The target was a bacterial ribose-5-phosphate isomerase.

Target sequence: MELGVSENQIAKTVLLATDHAGFELKEKIKSFLRANNFVVEDLGAFSMDETDDYPVYVHMAGKRVSAEPEKYVAIIFGGSGQGEAIVANRYKNVRAVVCYEIKEDIVKIAREHNDANVLSLGSRFGLDEDEAKEAVLKFLTTPFSGDKRHMRRIAQIDSEPRSENSF

Starting binder sequence: MTREERYAEAKRRIQERFLRDVARVDEQLRQEAENLLAQLDRSDPDINARRGEILERVNEQFHPEQARIHREQHDALAALRAQ

Computed backbone of the complex, before any changes:
């Protein structure tokens, strides 16, 4: 099956970010995306350095997606992917999801219902390389549904609670 | 060659140039980042803050050229559609 890059509804730049734990998978995904004509910007890590910590890389991705969510999406990687998603979700406008499997359509649902714009993959759990490629492609090519109930709920994610009776 | 085939070929050439230019700048960014990161003091207790500063600086350095490349592709596709 040929990937339909010319019909890519997500005309966004794909940011890649990882610490050492996801480095090898990130490199494989980078090559895959470029072979399929996606626009990729690699935020690192750029070499295997087992002393690095994941937050420095995820902050770079989160800042870009947060500031310009219409221009950027991100794929972030780590051991489990959980800490990476936690960091990413500290940013306004970021909706990061973690994927451990492809067969329950979780990535498709996250796109259609939640307008997820960051996908977090754990290199040690669930997905082999081919499954990761499938998850990434599904994440990048599945459009947000545009359903008004989902839009309403998404708009509430970054709203501050009313403070009238707070401390 | 049909009009549709000529359009498709022109579009492929614009896309190929774009991907080539993006990959070139991405590699230049990677090389600059690796050069600067290699100079870090491995015993610095704040090494991760220093790493973040370097990465942010390199990103700022290359972002204008990345933006220009993206704008050139956009303009080239728009010009093709106007034909």
């Amino acid at each position: 099956m040929e990937l339909g890059v010319s019909e890519n509804q997500i005309a966004k730049t794909v940011l890649l970010a990882t610490d050492h734990a996801g480095f090898e998978l990130k490199e494989k995904i980078k090559s895959f995306l470029r072979a399929n004509n996606f626009v990729v910007e690699d935020l690192g890590a750029f070499s295997m350095d087992e002393t690095d910590d994941y937050p420095v890389y995820v902050h770079m991705a989160g800042k870009r997606v947060s500031a310009e969510p219409e221009k950027y999406v991100a794929i972030i990687f780590g051991g489990s992917g959980q800490g990476e998603a936690i960091v990413a979700n500290r940013y306004k406008n970021v909706r990061a999801v973690v994927c451990y499997e492809i067969k329950e359509d979780i990535v498709k649902i996250a796109r259609e219902h939640n307008d997820a714009n960051v996908l977090s993959l754990g290199s040690r759990f669930g997905l082999d390389e081919d499954e990761a490629k499938e998850a990434v492609l599904k994440f990048l090519t599945t459009p947000f549904s545009g359903d008004k109930r989902h839009m309403r709920r998404i708009a509430q994610i970054d709203s501050e609670p009313r403070s009238e009776n707070s401390f | 060659m049909t009009r549709e085939e000529r359009y498709a070929e022109a579009k492929r050439r614009i896309q190929e140039r774009f991907l080539r230019d993006v990959a070139r700048v991405d590699e230049q960014l990677r090389q600059e980042a690796e050069n600067l990161l290699a100079q870090l003091d491995r015993s610095d207790p704040d090494i991760n803050a220093r790493r973040g500063e370097i990465l942010e600086r390199v990103n700022e350095q290359f972002h204008p050229e990345q933006a220009r490349i993206h704008r050139e592709q956009h303009d080239a596709l728009a010009a093709l559609r106007a034909q």

All structures and binding effects described here came from computation, not from experiment.

## Design 1: R30L

With R30L, in the binder's first helix, computed binding went down. Arginine had rested against the target's loop residue F46, and leucine did too, while binder E34 lost its contact with that ring. Arginine's length or charge may matter here, though the contacts did not show how. The starting sequence remained the baseline.

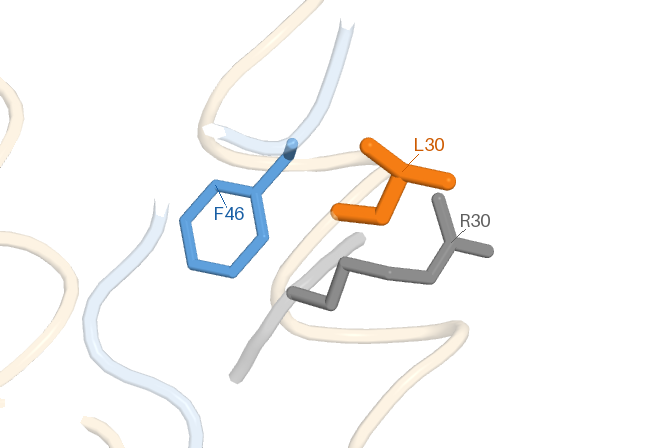
R30L beside target F46, with the old side chain in gray, the new one in orange and the target in blue. Dashes in these pictures mark polar contacts in a single prediction; the text goes by what most predictions agree on, which may be fewer bonds.

## Design 2: F18Y

The first-helix edit F18Y was predicted to bind better. Phenylalanine had lain against target V39, whereas tyrosine leaned on target R34 and hydrogen-bonded to the backbone of target V40. A side chain with a polar end may suit this strand better than a purely hydrophobic ring. The gain came even though binder E34 left target F46 and binder R42 lost its salt bridge to target D49. F18Y entered the baseline.

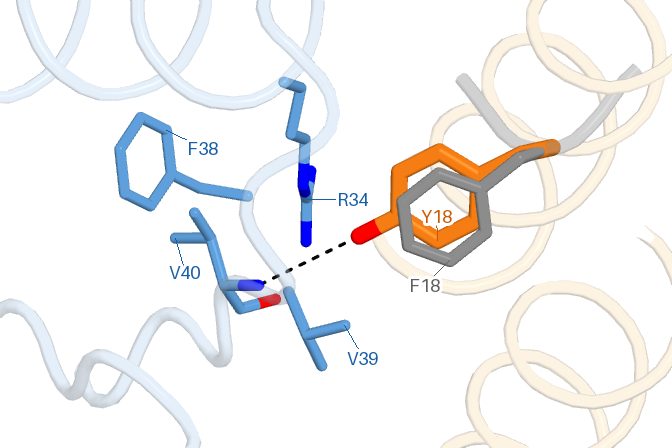
F18Y among target R34, F38, V39 and V40, with the old binder laid onto the new pose.

## Design 3: H70I

H70I, in the second helix, left computed binding about level. Histidine and isoleucine each sat against target V39, so extra hydrophobicity seemed to offer little there. Binder Q15 picked up a hydrogen bond to the backbone of target R34, without evident benefit. The edit was not kept.

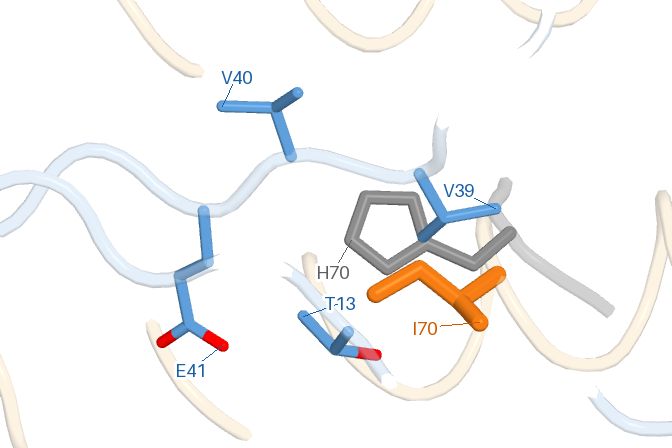
H70I near target T13, V39, V40 and E41.

## Design 4: Q15N

Shortening a first-helix amide with Q15N made no real difference to predicted binding. Glutamine had hydrogen-bonded to the backbone of target A35 and touched target N37; asparagine hydrogen-bonded to N37 instead. One polar contact plausibly stood in for another. The baseline kept Q15.

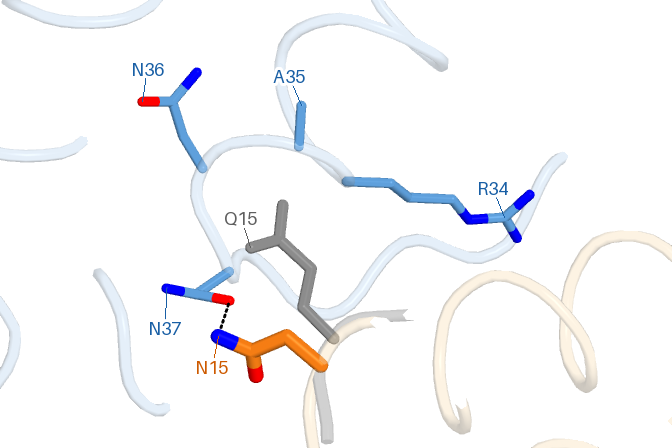
Q15N alongside target R34, A35, N36 and N37.

## Design 5: H63Y

Computed binding fell with H63Y, in the second helix. Histidine had hydrogen-bonded to target E41 and lain against target R64. Tyrosine pressed on E41 and hydrogen-bonded to target K71 instead. Binder Q66 also lost contact with E41, although binder R42 regained its salt bridge to target D49. The larger ring may have been a poorer fit for the polar groups around E41, and the baseline kept H63.

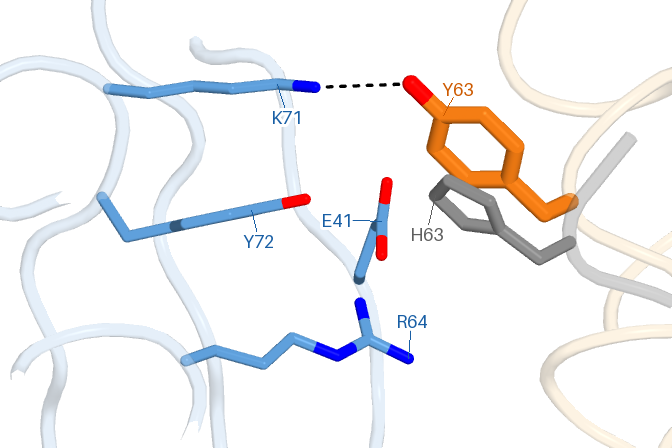
H63Y with target E41, R64, K71 and Y72.

## Design 6: L29F and N59Q

The design pairing L29F in the first helix with N59Q in the second was predicted to bind worse. Each larger side chain kept the old partner, target F46 for position 29 and target L43 for position 59. Binder N48 even gained a hydrogen bond to the backbone of target D53 and a contact with target V56. These contacts did not explain the drop, and neither edit could be singled out. Both were discarded.

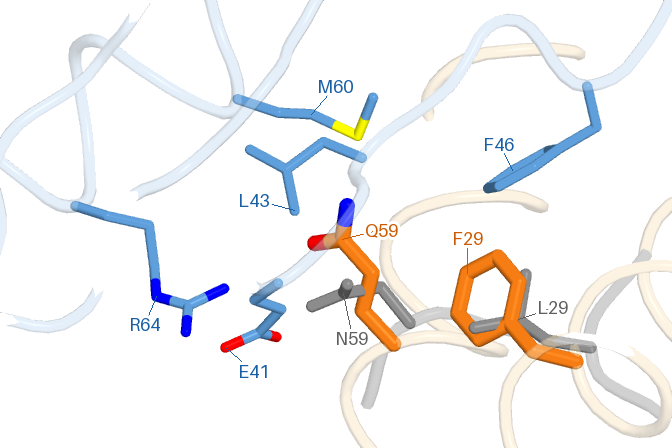
N59Q and L29F amid target E41, L43, F46, M60 and R64.

## Design 7: Y18Q

After Y18Q, computed binding stayed roughly where it was. Glutamine had no lasting contact with the target, giving up tyrosine's packing on target R34 and its hydrogen bond to the target V40 backbone. Elsewhere, binder N48 gained a hydrogen bond to the backbone of target D53. Tyrosine's particular contacts therefore looked dispensable, and its earlier advantage over phenylalanine may have had more to do with polarity. Y18 stayed in the baseline.

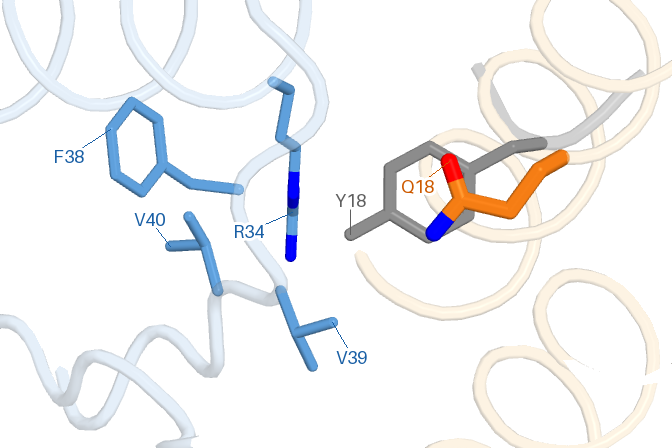
Y18Q near target R34, F38, V39 and V40.

## Design 8: N48Y and L55M

The second-helix edits N48Y and L55M together were predicted to bind about as well as the baseline. Binder N48 had hydrogen-bonded to and rested on target D53, while tyrosine only grazed target T51 and D53. Methionine at 55 kept leucine's contacts with target F46 and Y57 but not M60. Binder N59 gained a hydrogen bond to the backbone of target L43. The changes may have been minor or may have cancelled; neither edit was retained.

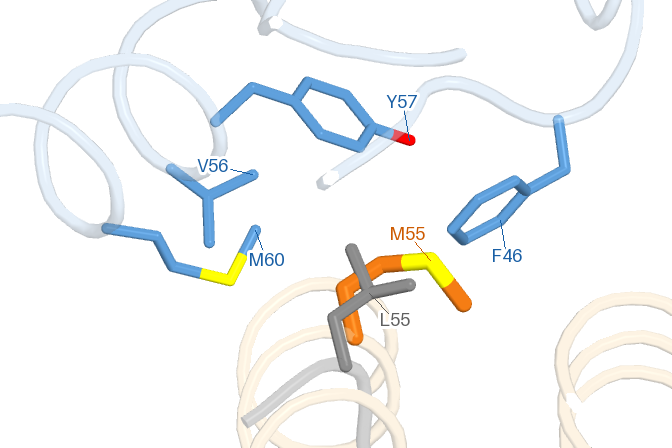
L55M facing target F46, V56, Y57 and M60.

## Design 9: R30N and R81E

Computed binding went down when R30N was combined with R81E. Asparagine at 30 still touched target F46, and position 81, near the end of the second helix, had no stable target contact before or after. The earlier result with R30L made the loss of binder R30 a reasonable suspect. However, the pair also made the binder more negative, and the edits were not separated. The baseline was unchanged.

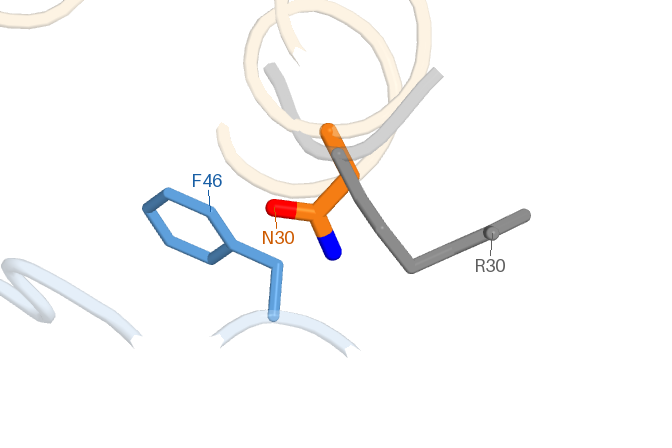
R30N next to target F46.

## Design 10: E34Y and R81T

E34Y with R81T had little effect on predicted binding. Binder E34, in the first helix, had hydrogen-bonded to target S47, and tyrosine found no steady partner in its place. Threonine at 81 was as unengaged as arginine had been. The bond to S47 thus seemed to contribute little, and both edits were set aside.

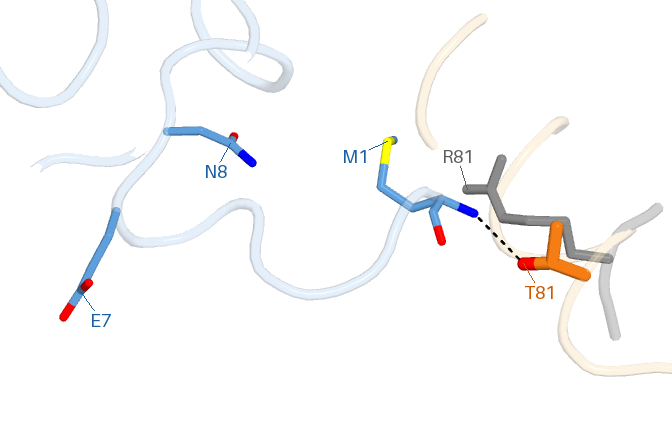
R81T, shown with target M1, E7 and N8.

## Design 11: R51F

Computed binding held about steady with R51F, in the second helix. Arginine had formed a salt bridge with target D49 and lain against target D52. Phenylalanine settled on target V56 and Y57 instead, and binder N48 lost its hydrogen bond to target D53. New hydrophobic packing may have roughly repaid the polar contacts lost on this acidic loop. The baseline kept R51.

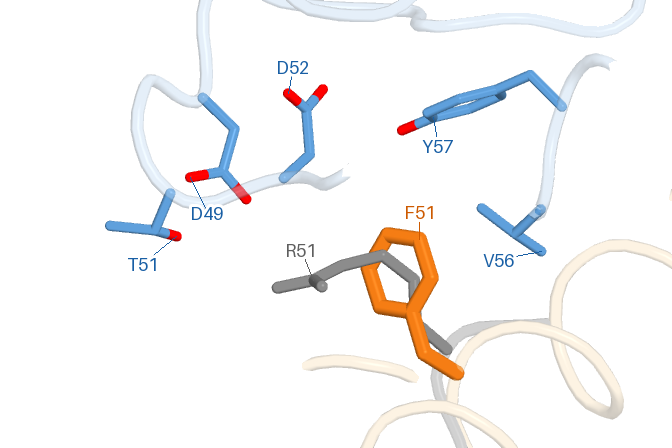
R51F among target D49, T51, D52, V56 and Y57.

## Design 12: Y18M and D26L

With Y18M and D26L, both in the first helix, the design was predicted to bind far worse. It could not be placed reliably on the target, so its contacts were unknown. In the baseline, binder Y18 had engaged target R34 and the V40 backbone, while binder D26 had formed salt bridges with target K30 and R34, despite lying near the like-charged target D42.

Since Y18Q had been tolerated, removing the carboxylate that faced this basic patch seemed the likelier cause, although D26L was not tested alone. Neither edit was kept.

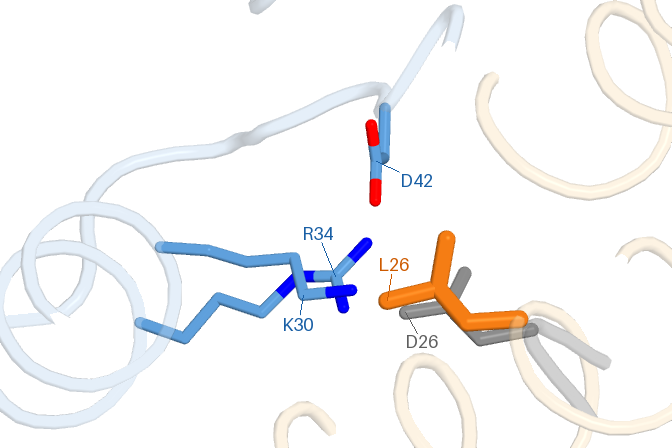
D26L with target K30, R34 and D42, the variant laid onto the earlier design's pose.

## Design 13: R81I

R81I on its own left predicted binding essentially unchanged. Neither arginine nor isoleucine held a contact with the target, consistent with this end of the helix lying outside the interface. The baseline retained R81.

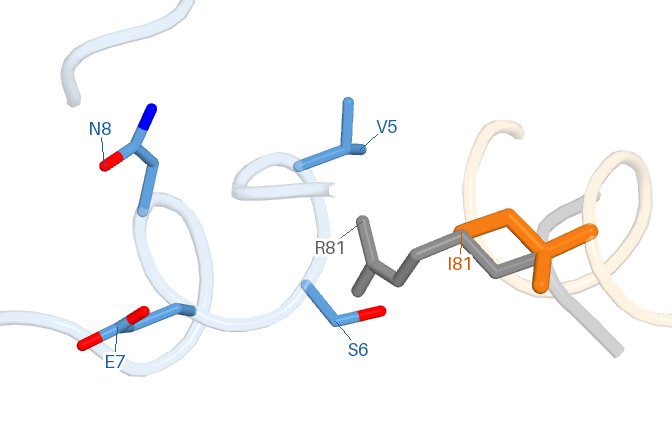
R81I, shown with target V5, S6, E7 and N8.

## Design 14: Q73R

Computed binding went up with Q73R, late in the second helix. Glutamine had only brushed target N37, whereas arginine hydrogen-bonded to that loop residue's backbone. Its longer reach probably brought a good donor within range of a backbone carbonyl. Hydrogen bonds also appeared from binder Q15 to the backbone of target R34, and from binder N59 to that of target L43. Q73R joined F18Y in the baseline.

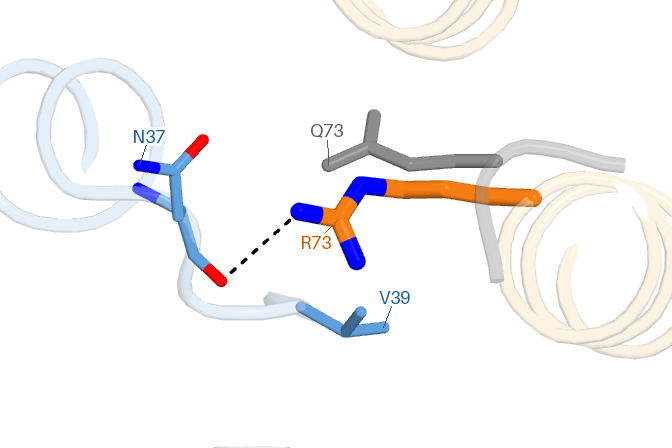
Q73R beside target N37 and V39.

## Design 15: V22M

The first-helix edit V22M was predicted to bind worse. Methionine lay against target R34 just as valine had. On the other helix, binder N59 lost its hydrogen bond to the target L43 backbone, and binder H63 came away from target R64. The longer side chain may have shifted the binder at the expense of those contacts, a cost that could depend on the surrounding sequence. The baseline did not change.

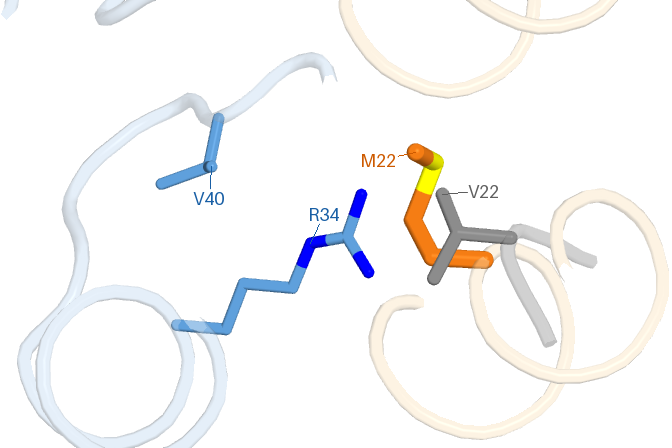
V22M near target R34 and V40.

## Design 16: L29R and H70D

Together, L29R and H70D raised computed binding. Arginine at 29 kept leucine's contact with target F46, although it brought a positive charge close to target K30 and R34. Aspartate at 70 touched target V39, as histidine had.

Elsewhere, binder Q15 gained a hydrogen bond to the backbone of target A35, binder R30 reached target S47, and binder E56 formed a salt bridge with target R64. Binder H63 lost its contacts with R64, and binder N59 its bond to the target L43 backbone. The gain may have come from this wider rearrangement, since the edited residues' own contacts did not explain it. Neither edit could be credited alone, and both entered the baseline.

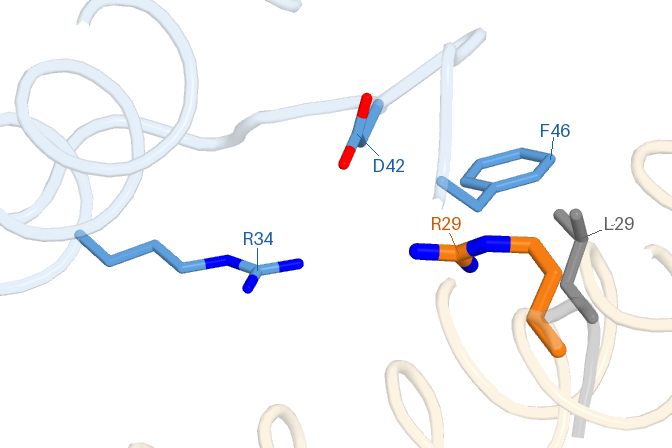
L29R with target R34, D42 and F46.

## Design 17: V22M and N59Y

The combination of V22M and N59Y was predicted to bind better. Methionine again kept valine's contact with target R34. Binder N59 had rested on target L43; tyrosine kept that contact, spread onto target E41 and R64, and hydrogen-bonded to E41. Binder L55 lost its contact with target F46.

A ring bearing a hydroxyl plausibly suited this mixed hydrophobic and charged surface. Because V22M alone had lowered computed binding, N59Y was the likelier source of the gain, but the baseline had changed in between, so this remained an inference. Both edits were kept.

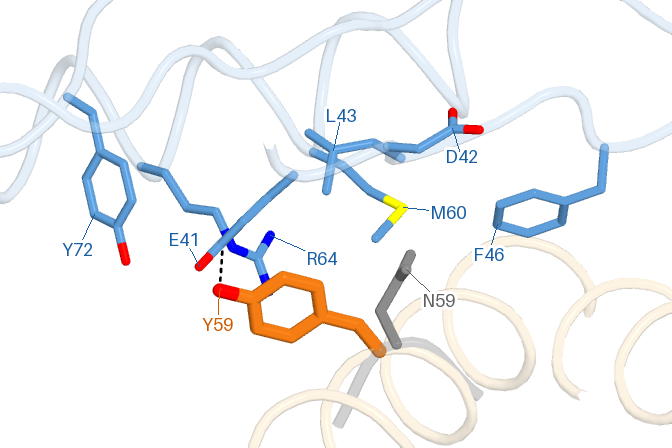
N59Y amid target E41, D42, L43, F46, M60, R64 and Y72.

## The best design and what the predictions favored

Design 17 was the best overall, carrying F18Y, V22M, L29R, N59Y, H70D and Q73R. It was predicted to bind far better than the starting sequence, and its interface was modelled with confidence.

Final binder sequence: MTREERYAEAKRRIQERYLRDMARVDEQRRQEAENLLAQLDRSDPDINARRGEILERVYEQFHPEQARIDRERHDALAALRAQ

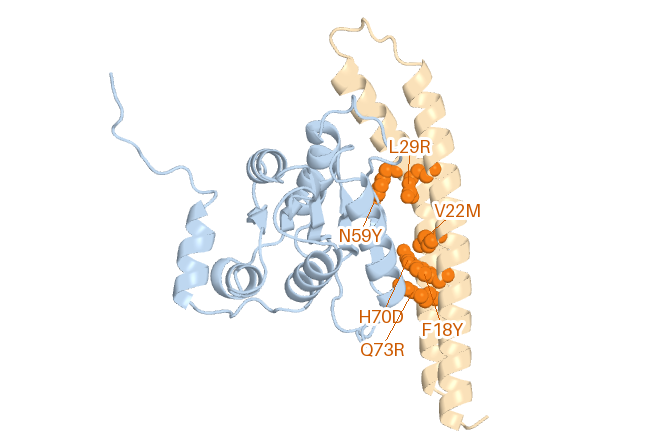
The whole final complex, with the target in pale blue, the binder in pale orange and the side chains that differ from the start as orange spheres.

Along the binder's first helix, the predictions favored an acidic residue at 26 facing target K30 and R34, with Y18, L19 and M22 packed around R34. Position 18 did about equally well with tyrosine or glutamine, and less well with phenylalanine. Binder R29, R30 and A33 covered target F46, and R29 also formed a salt bridge with target D42 in the final model. Either amide at 15 served the region around target N37.

Along the second helix, they favored a hydrophobic residue at 55 against target V56, Y57 and M60, and retained an acid at 56, never itself varied, facing target K63 and R64. Tyrosine at 59 and histidine at 63 hydrogen-bonded to target E41, and a long donor, arginine, at 73 reached the backbone of target R34, N37 and F38.

The predictions argued against replacing binder R30, placing tyrosine at 63, or introducing M22 alone or F29 with Q59. Added hydrophobic bulk at binder positions 34, 48, 51, 70 and 81 brought no computed gain in the designs that carried it. The change most to avoid was Y18M with D26L, probably because it left the target's basic patch without its acidic partner.